Mutations at the interface of a minibinder with the methyltransferase RsmD

The binder covers a surface made of a helix, a strand and neighboring loops on the 16S rRNA (guanine(966)-N(2))-methyltransferase RsmD from Sphingobacteriaceae. It is a 68-residue minibinder that meets this surface with its first and third helices. Nothing here was measured: all structures and effects on binding come from a structure prediction model.

Target sequence: MRIIGGRIKGVKLSPPTNLPVRPTTDLAKEALFNILENRLVWSETDALDLFSGTGNISIELASRGVKSLLSVDIHGKCCTYIDTQKSKYQLEQMKILKADVLKFITGCKQSFDFIFADPPYDLPQLPLLPNMLFEHKLLNPKGLFVLEHPTTRKVDQHVSFVEQRVYGYSSFSLFELS

Starting binder, the initial lead: SKELFIAIDEKFEKMAEEAEGNEEAYKKAAGDLLEKLKSEGRITEEQLKIHEESAKNIWEVVMERKKQ

Modelled complex:
Amino acid sequence: MRIIGGRIKGVKLSPPTNLPVRPTTDLAKEALFNILENRLVWSETDALDLFSGTGNISIELASRGVKSLLSVDIHGKCCTYIDTQKSKYQLEQMKILKADVLKFITGCKQSFDFIFADPPYDLPQLPLLPNMLFEHKLLNPKGLFVLEHPTTRKVDQHVSFVEQRVYGYSSFSLFELS
Amino acid sequence: SKELFIAIDEKFEKMAEEAEGNEEAYKKAAGDLLEKLKSEGRITEEQLKIHEESAKNIWEVVMERKKQ
């Protein structure tokens, strides 16, 4: 996976191959960040990356200059890899937390301007993530939530749903409440 | 299959790059590929519709890339 923009543009990341992580394609990541570039001011954005995996999205957000970033994943090896990249590239606005994401959401006292989530495609609670984030007030006013999910899995039932962007097998669905 | 979905998207990206801004040439190439795959029984009508939407979105990504 490759960093597309920002301070460390062009860096190639070589995460361990034995991790339980679905790779996001370079094109899908490019598409996502084209959307985000039109909606966010990086230096004013407090961001949360849920189910961060090997940090493909987290490290890109940090490279683009988000104000702060919290990356959450249950897998210790994923968290260790992200932390190693943070140190190597001096991405000081990043914090990494090893946690069960669903438990993290219910206990979180922070709120964010941008939340990204790329859960396991078979997670039963995947369609409920918008409800959980809004119920526990993890989004600031005018905040944006983006959910990556299988294209055929329906996630549009919460009132905050804005649109779904289809990229073959995978989609990004946008959620916004204001 | 998932591998076929990914391979089709990679072909769309390549077609979009090679079209050099000619959207009609891209639409024809992408459409011809999907009709061929459907006629060979490799994708369903539902999958064809997903790929048609994906092809449109991929065109937009490639065109935005060229605006740098």

Mutations always refer to the binder, and each design is built on and compared with the current lead, the best design up to that point.

The first design is E13A+N57D. E13, in helix 1, rests against target L27, while N57, in helix 3, hydrogen-bonds to the backbone of target V166 and lies against Y167. Under these mutations, predicted affinity falls sharply. A13 only grazes L27, while D57 keeps the hydrogen bond and also meets target R165. Lost cover over L27 or the new charge at 57 could be responsible.

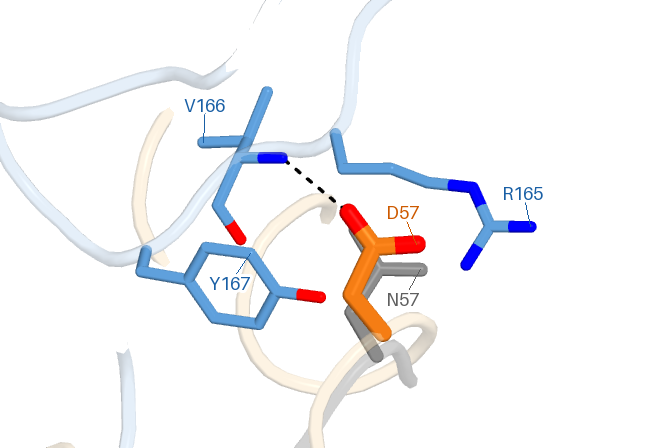
N57D beside target R165, V166 and Y167, with the old side chain gray, the new one orange and target residues blue. Here and below, any dashes link polar atoms that lie close in one sampled model; some don't hold up in repeat predictions, and the text doesn't count them.

N57I+E64Q alters the same asparagine along with E64, which touches N34 on the target helix. This binder is predicted to bind far more weakly than the current lead. Q64 still meets N34, but I57 keeps only Y167. An isoleucine side chain cannot hydrogen-bond to the strand, a plausible cost, although the mutations are not separated.

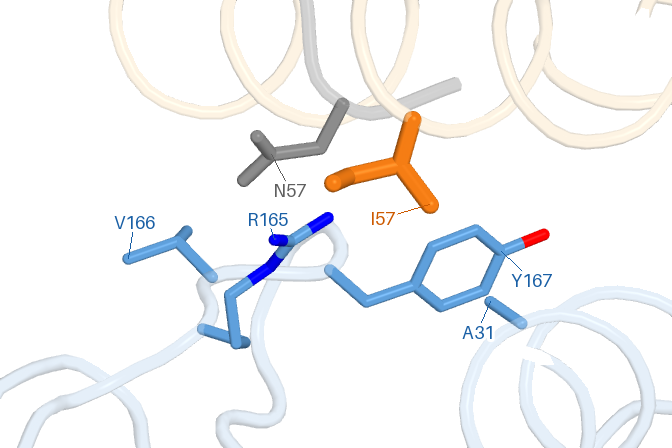
N57I with target A31, R165, V166 and Y167.

N57L+R65A replaces the asparagine at the strand and the arginine that forms a salt bridge with target E30. In simulations of the complex, this variant binds much less favorably. The model cannot place it reliably, so its contacts are unknown; removing polar anchors to both strand and helix may be the cause.

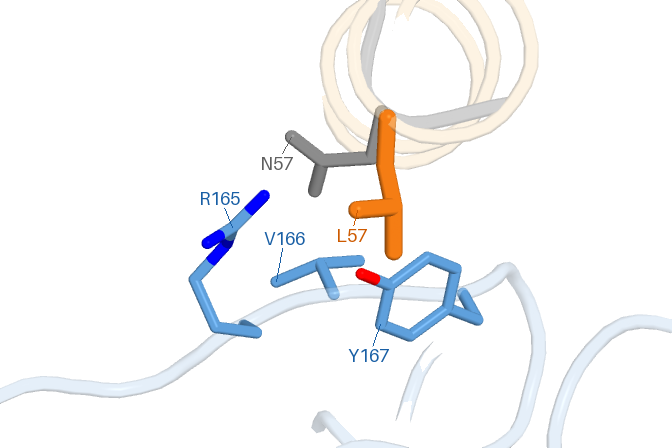
N57L laid onto the earlier design's pose, with target R165, V166 and Y167.

K2R changes a helix 1 lysine that lies against target Y169. It amounts to a predicted upgrade to binding and becomes the current lead. R2 keeps Y169, reaches target R22 and hydrogen-bonds to the backbone of P23. The longer reach and hydrogen-bond donors of arginine probably outweigh its proximity to another positive charge.

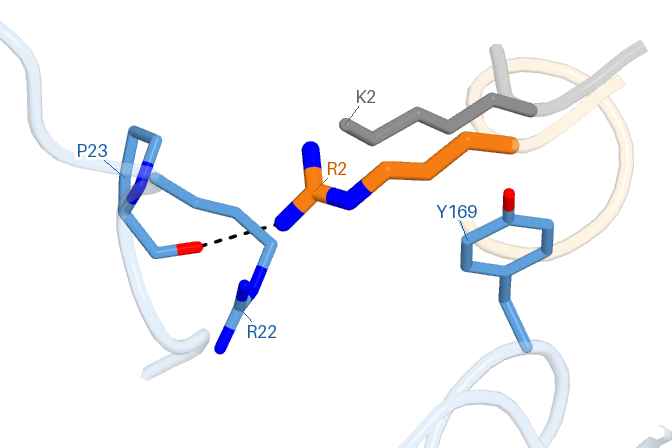
K2R with target R22, P23 and Y169.

E13T shortens the glutamate beside target L27, which in the current lead also sits near the like charge of target E30. Computed affinity moves steeply downward. T13 hardly reaches L27, suggesting that contact with the leucine matters more than relief of the repulsion.

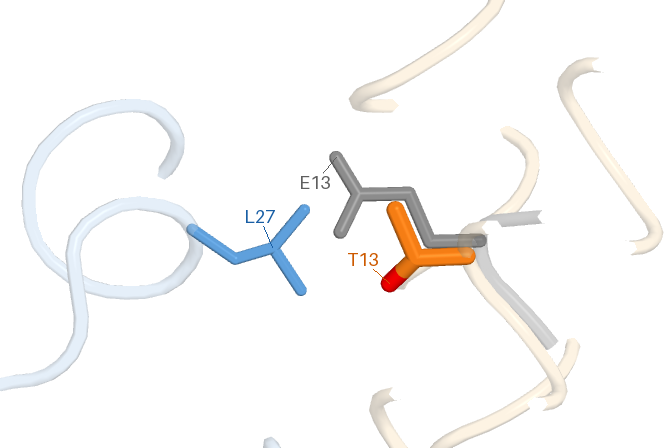
E13T with target L27.

F5Y+E64Y places tyrosines where F5 meets target G168 and Y169 and where E64 meets target N34. The model has this binder binding more strongly, and both mutations join K2R in the current lead. Each tyrosine keeps its predecessor's partners, so the contacts do not explain the gain or assign it to either mutation.

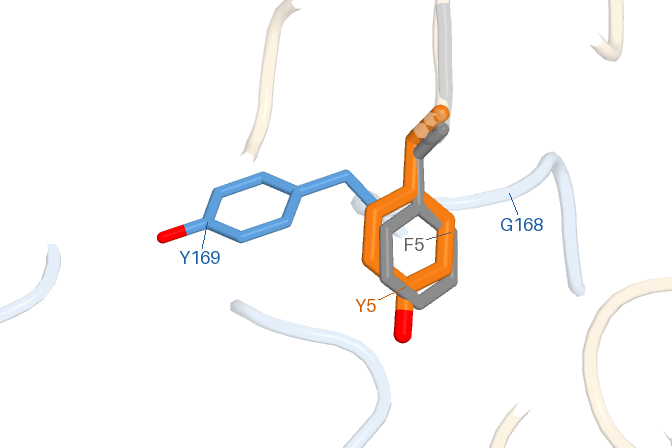
F5Y with target G168 and Y169.

I6V trims a helix 1 residue that rests on target T25 in the current lead. The simulated variant binds about as favorably and is not retained. V6 only brushes T25, and binder R2 slips away from target R22, so these contacts appear to have some slack.

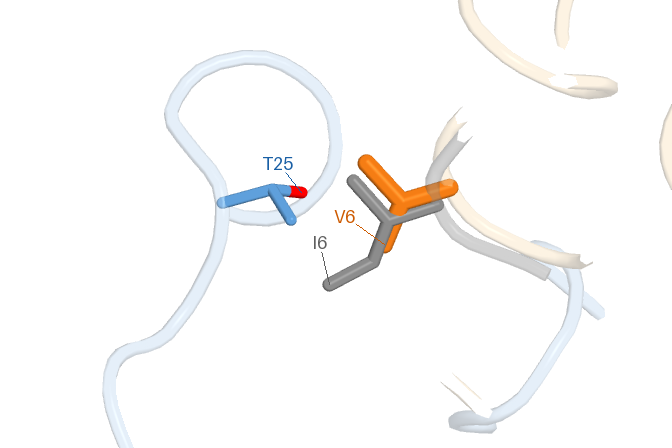
I6V with target T25.

N57E changes only the asparagine, which now hydrogen-bonds to target R165 as well as the V166 backbone. The prediction is a large downgrade to binding. E57 forms a salt bridge with R165 and a hydrogen bond to Y167, but gives up the backbone bond. Binder E60 also loses its bridge to R165, and binder V61 leaves target L27. Together with the earlier variants, this suggests that the site suits a short, neutral amide able both to donate and to accept hydrogen bonds.

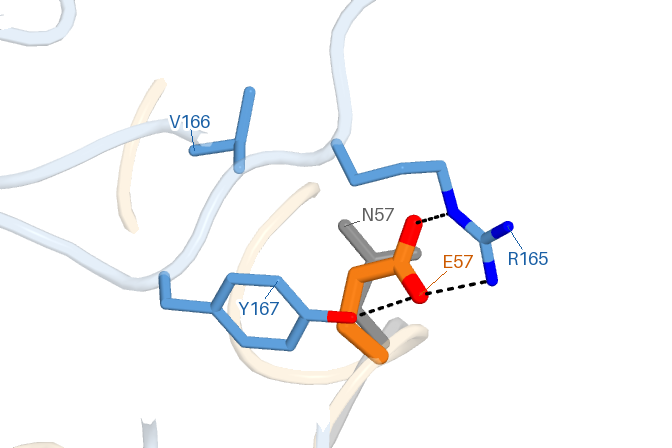
N57E with target R165, V166 and Y167.

R2V+Y64P replaces the arginine at target R22, P23 and Y169 and the tyrosine at target N34. Modelled affinity drops greatly. V2 retains only Y169, P64 makes no lasting contact, and binder I6 leaves target T25. Proline may also distort helix 3, so either mutation could account for the loss.

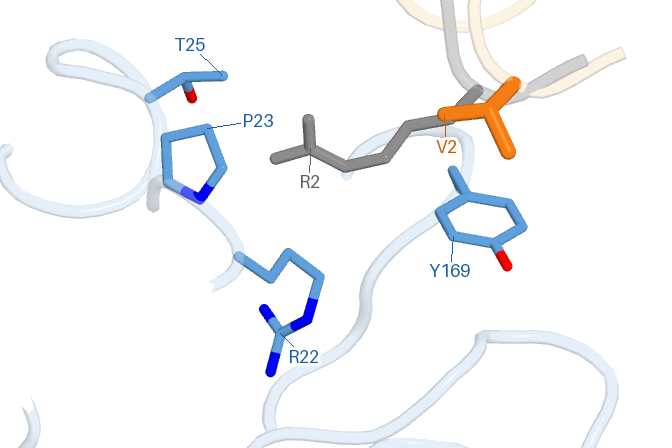
R2V with target R22, P23, T25 and Y169.

R2D+D9K changes that same arginine and D9, a helix 1 residue that skims target L27, Y167 and G168. This binder is expected to bind far more weakly than the current lead. D2 loses R22 and P23 and scarcely meets Y169, while K9 makes only glancing contacts. Aspartate is probably too short to exploit the charge of R22, though K9 may share the blame.

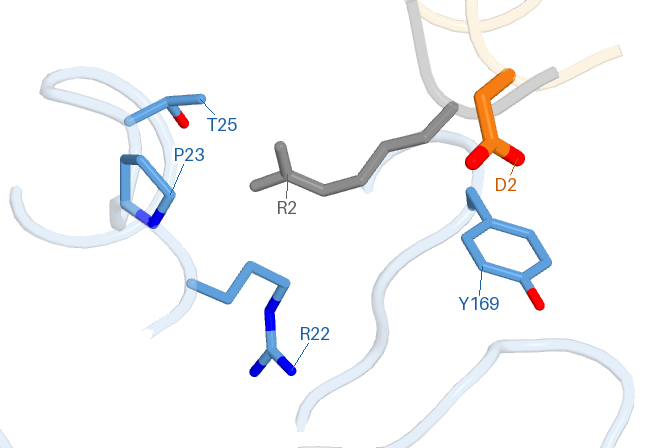
R2D with target R22, P23, T25 and Y169.

D9F puts an aromatic ring in place of that lightly engaged aspartate. In simulation, the variant binds much less favorably. F9 does settle against target L27 and Y167, but binder I6 loses target T25. The ring may displace helix 1, or burying it may not compensate for the missing aspartate.

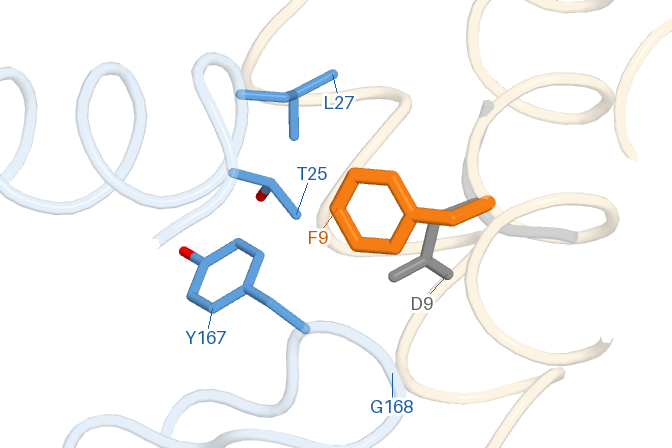
D9F with target T25, L27, Y167 and G168.

E13W enlarges the residue beside target L27 and E30. It is a major predicted downgrade. W13 still touches L27, but binder R2, I6 and V61 lose target R22, T25 and L27, respectively. The bulky indole probably disturbs the seating of both helices.

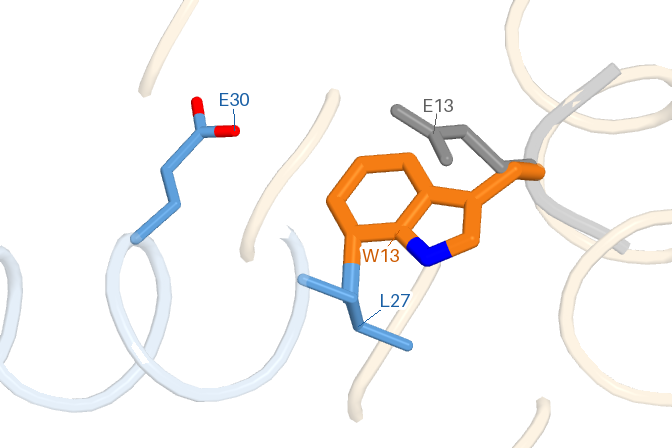
E13W with target L27 and E30.

E53D shortens a helix 3 glutamate lying against target V166. Predicted affinity hardly moves, and the current lead stands. D53 keeps the contact, so the extra methylene appears dispensable.

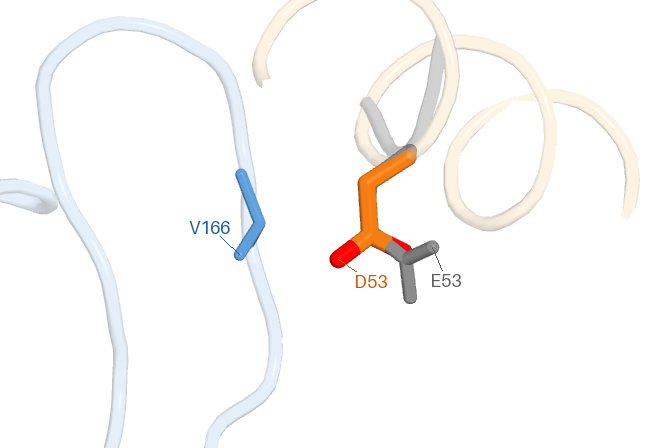
E53D with target V166.

I58L+E60D alters the helix 3 residues that touch target L27 and form a salt bridge with target R165, respectively. This binder is computed to bind about as strongly, and neither mutation is kept. L58 holds L27, although binder V61 loses it, and D60 only just reaches R165. The salt bridge may contribute little, unless L58 offsets its loss.

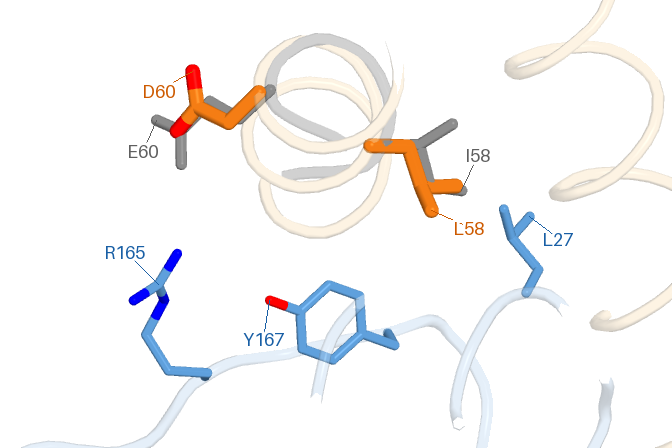
I58L+E60D with target L27, R165 and Y167.

I50M changes a helix 3 isoleucine seated against target T151 and G168. The modelled variant binds far less favorably. M50 keeps T151 but loses G168, and binder R2 loses target R22. A flexible, unbranched chain may fit poorly against the backbone that glycine leaves exposed.

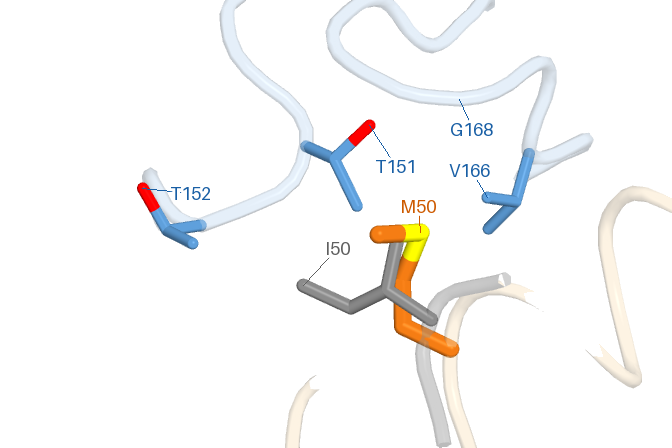
I50M with target T151, T152, V166 and G168.

I50L tries an isomer of isoleucine at the same T151 and G168 site. This is a large predicted downgrade. L50 also loses G168, and a new contact between binder S54 and target V166 does not compensate. Both results suggest that isoleucine's branch near the backbone matters, beyond hydrophobicity alone.

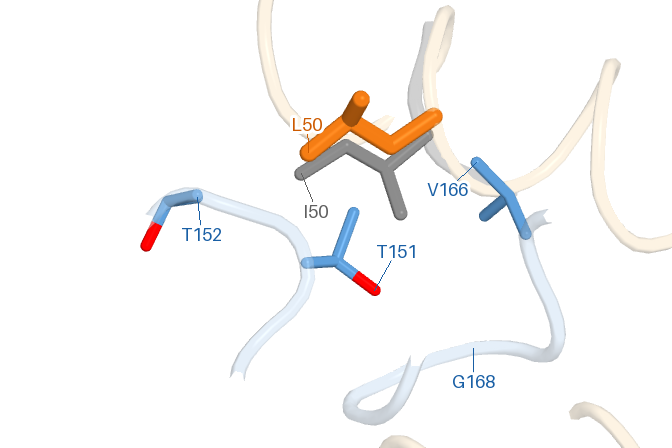
I50L with target T151, T152, V166 and G168.

Y64H exchanges the ring resting on target N34 for a smaller one. Computed affinity is essentially unchanged, and the current lead is kept. H64 stays against N34 and adds a hydrogen bond to it, which may balance the smaller surface.

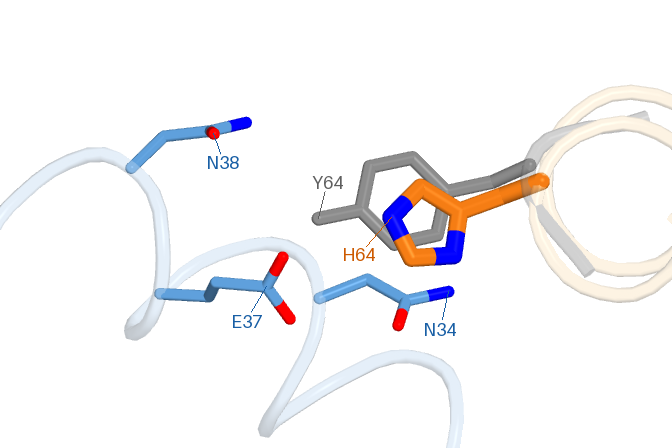
Y64H with target N34, E37 and N38.

E13I+V61L changes the glutamate beside target L27 and the helix 3 valine that touches target L27, E30 and A31. This binder is predicted to bind much more weakly. I13 keeps L27, but L61 trades it for N34, and binder N57 loses its hydrogen bond to target R165. The larger leucine may shift helix 3, but I13 could equally be at fault, since every other replacement of E13 also fares poorly.

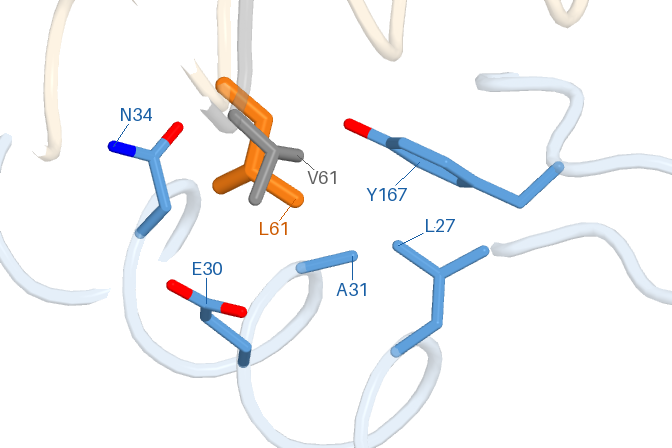
V61L with target L27, E30, A31, N34 and Y167.

The best design overall is K2R+F5Y+E64Y, which has a confidently modelled interface and is predicted to bind far better than the starting binder.

Final sequence: SRELYIAIDEKFEKMAEEAEGNEEAYKKAAGDLLEKLKSEGRITEEQLKIHEESAKNIWEVVMYRKKQ

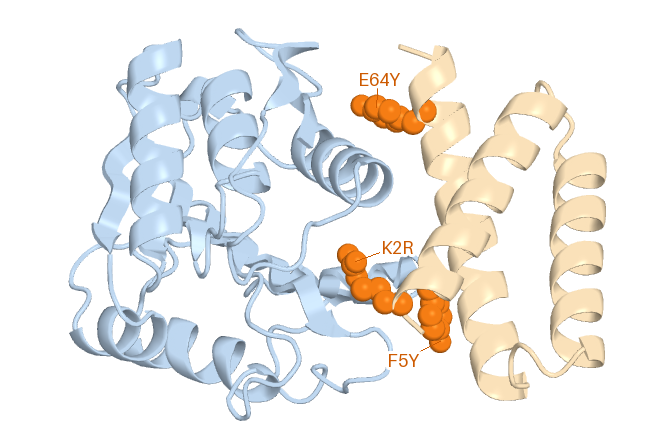
The whole final complex, with the target pale blue, the binder pale orange and side chains that differ from the start as orange spheres.

For this target, the predictions favor an asparagine at binder position 57 to hydrogen-bond with the strand at R165 and V166, an isoleucine at 50 against T151 and G168, and an arginine at 2 to reach the P23 backbone. They favor keeping glutamate at 13 beside target L27, despite nearby E30. Tyrosines at 5 and 64 are favored as a pair, with histidine serving about as well at 64. The final design also retains S54, hydrogen-bonded to the target G168 backbone, V61 against the target helix and R65 paired with target E30, although none is tested alone.

Conservative changes appear tolerated at binder positions 6 and 53, and jointly at 58 and 60. The predictions disfavor acidic or aliphatic residues at 57, leucine or methionine at 50, and large aromatics at 9 or 13. Short side chains at 2 and proline at 64 are also suspect, on evidence from paired mutations only. A new salt bridge or hydrophobic contact does not appear to pay here when existing interactions are displaced.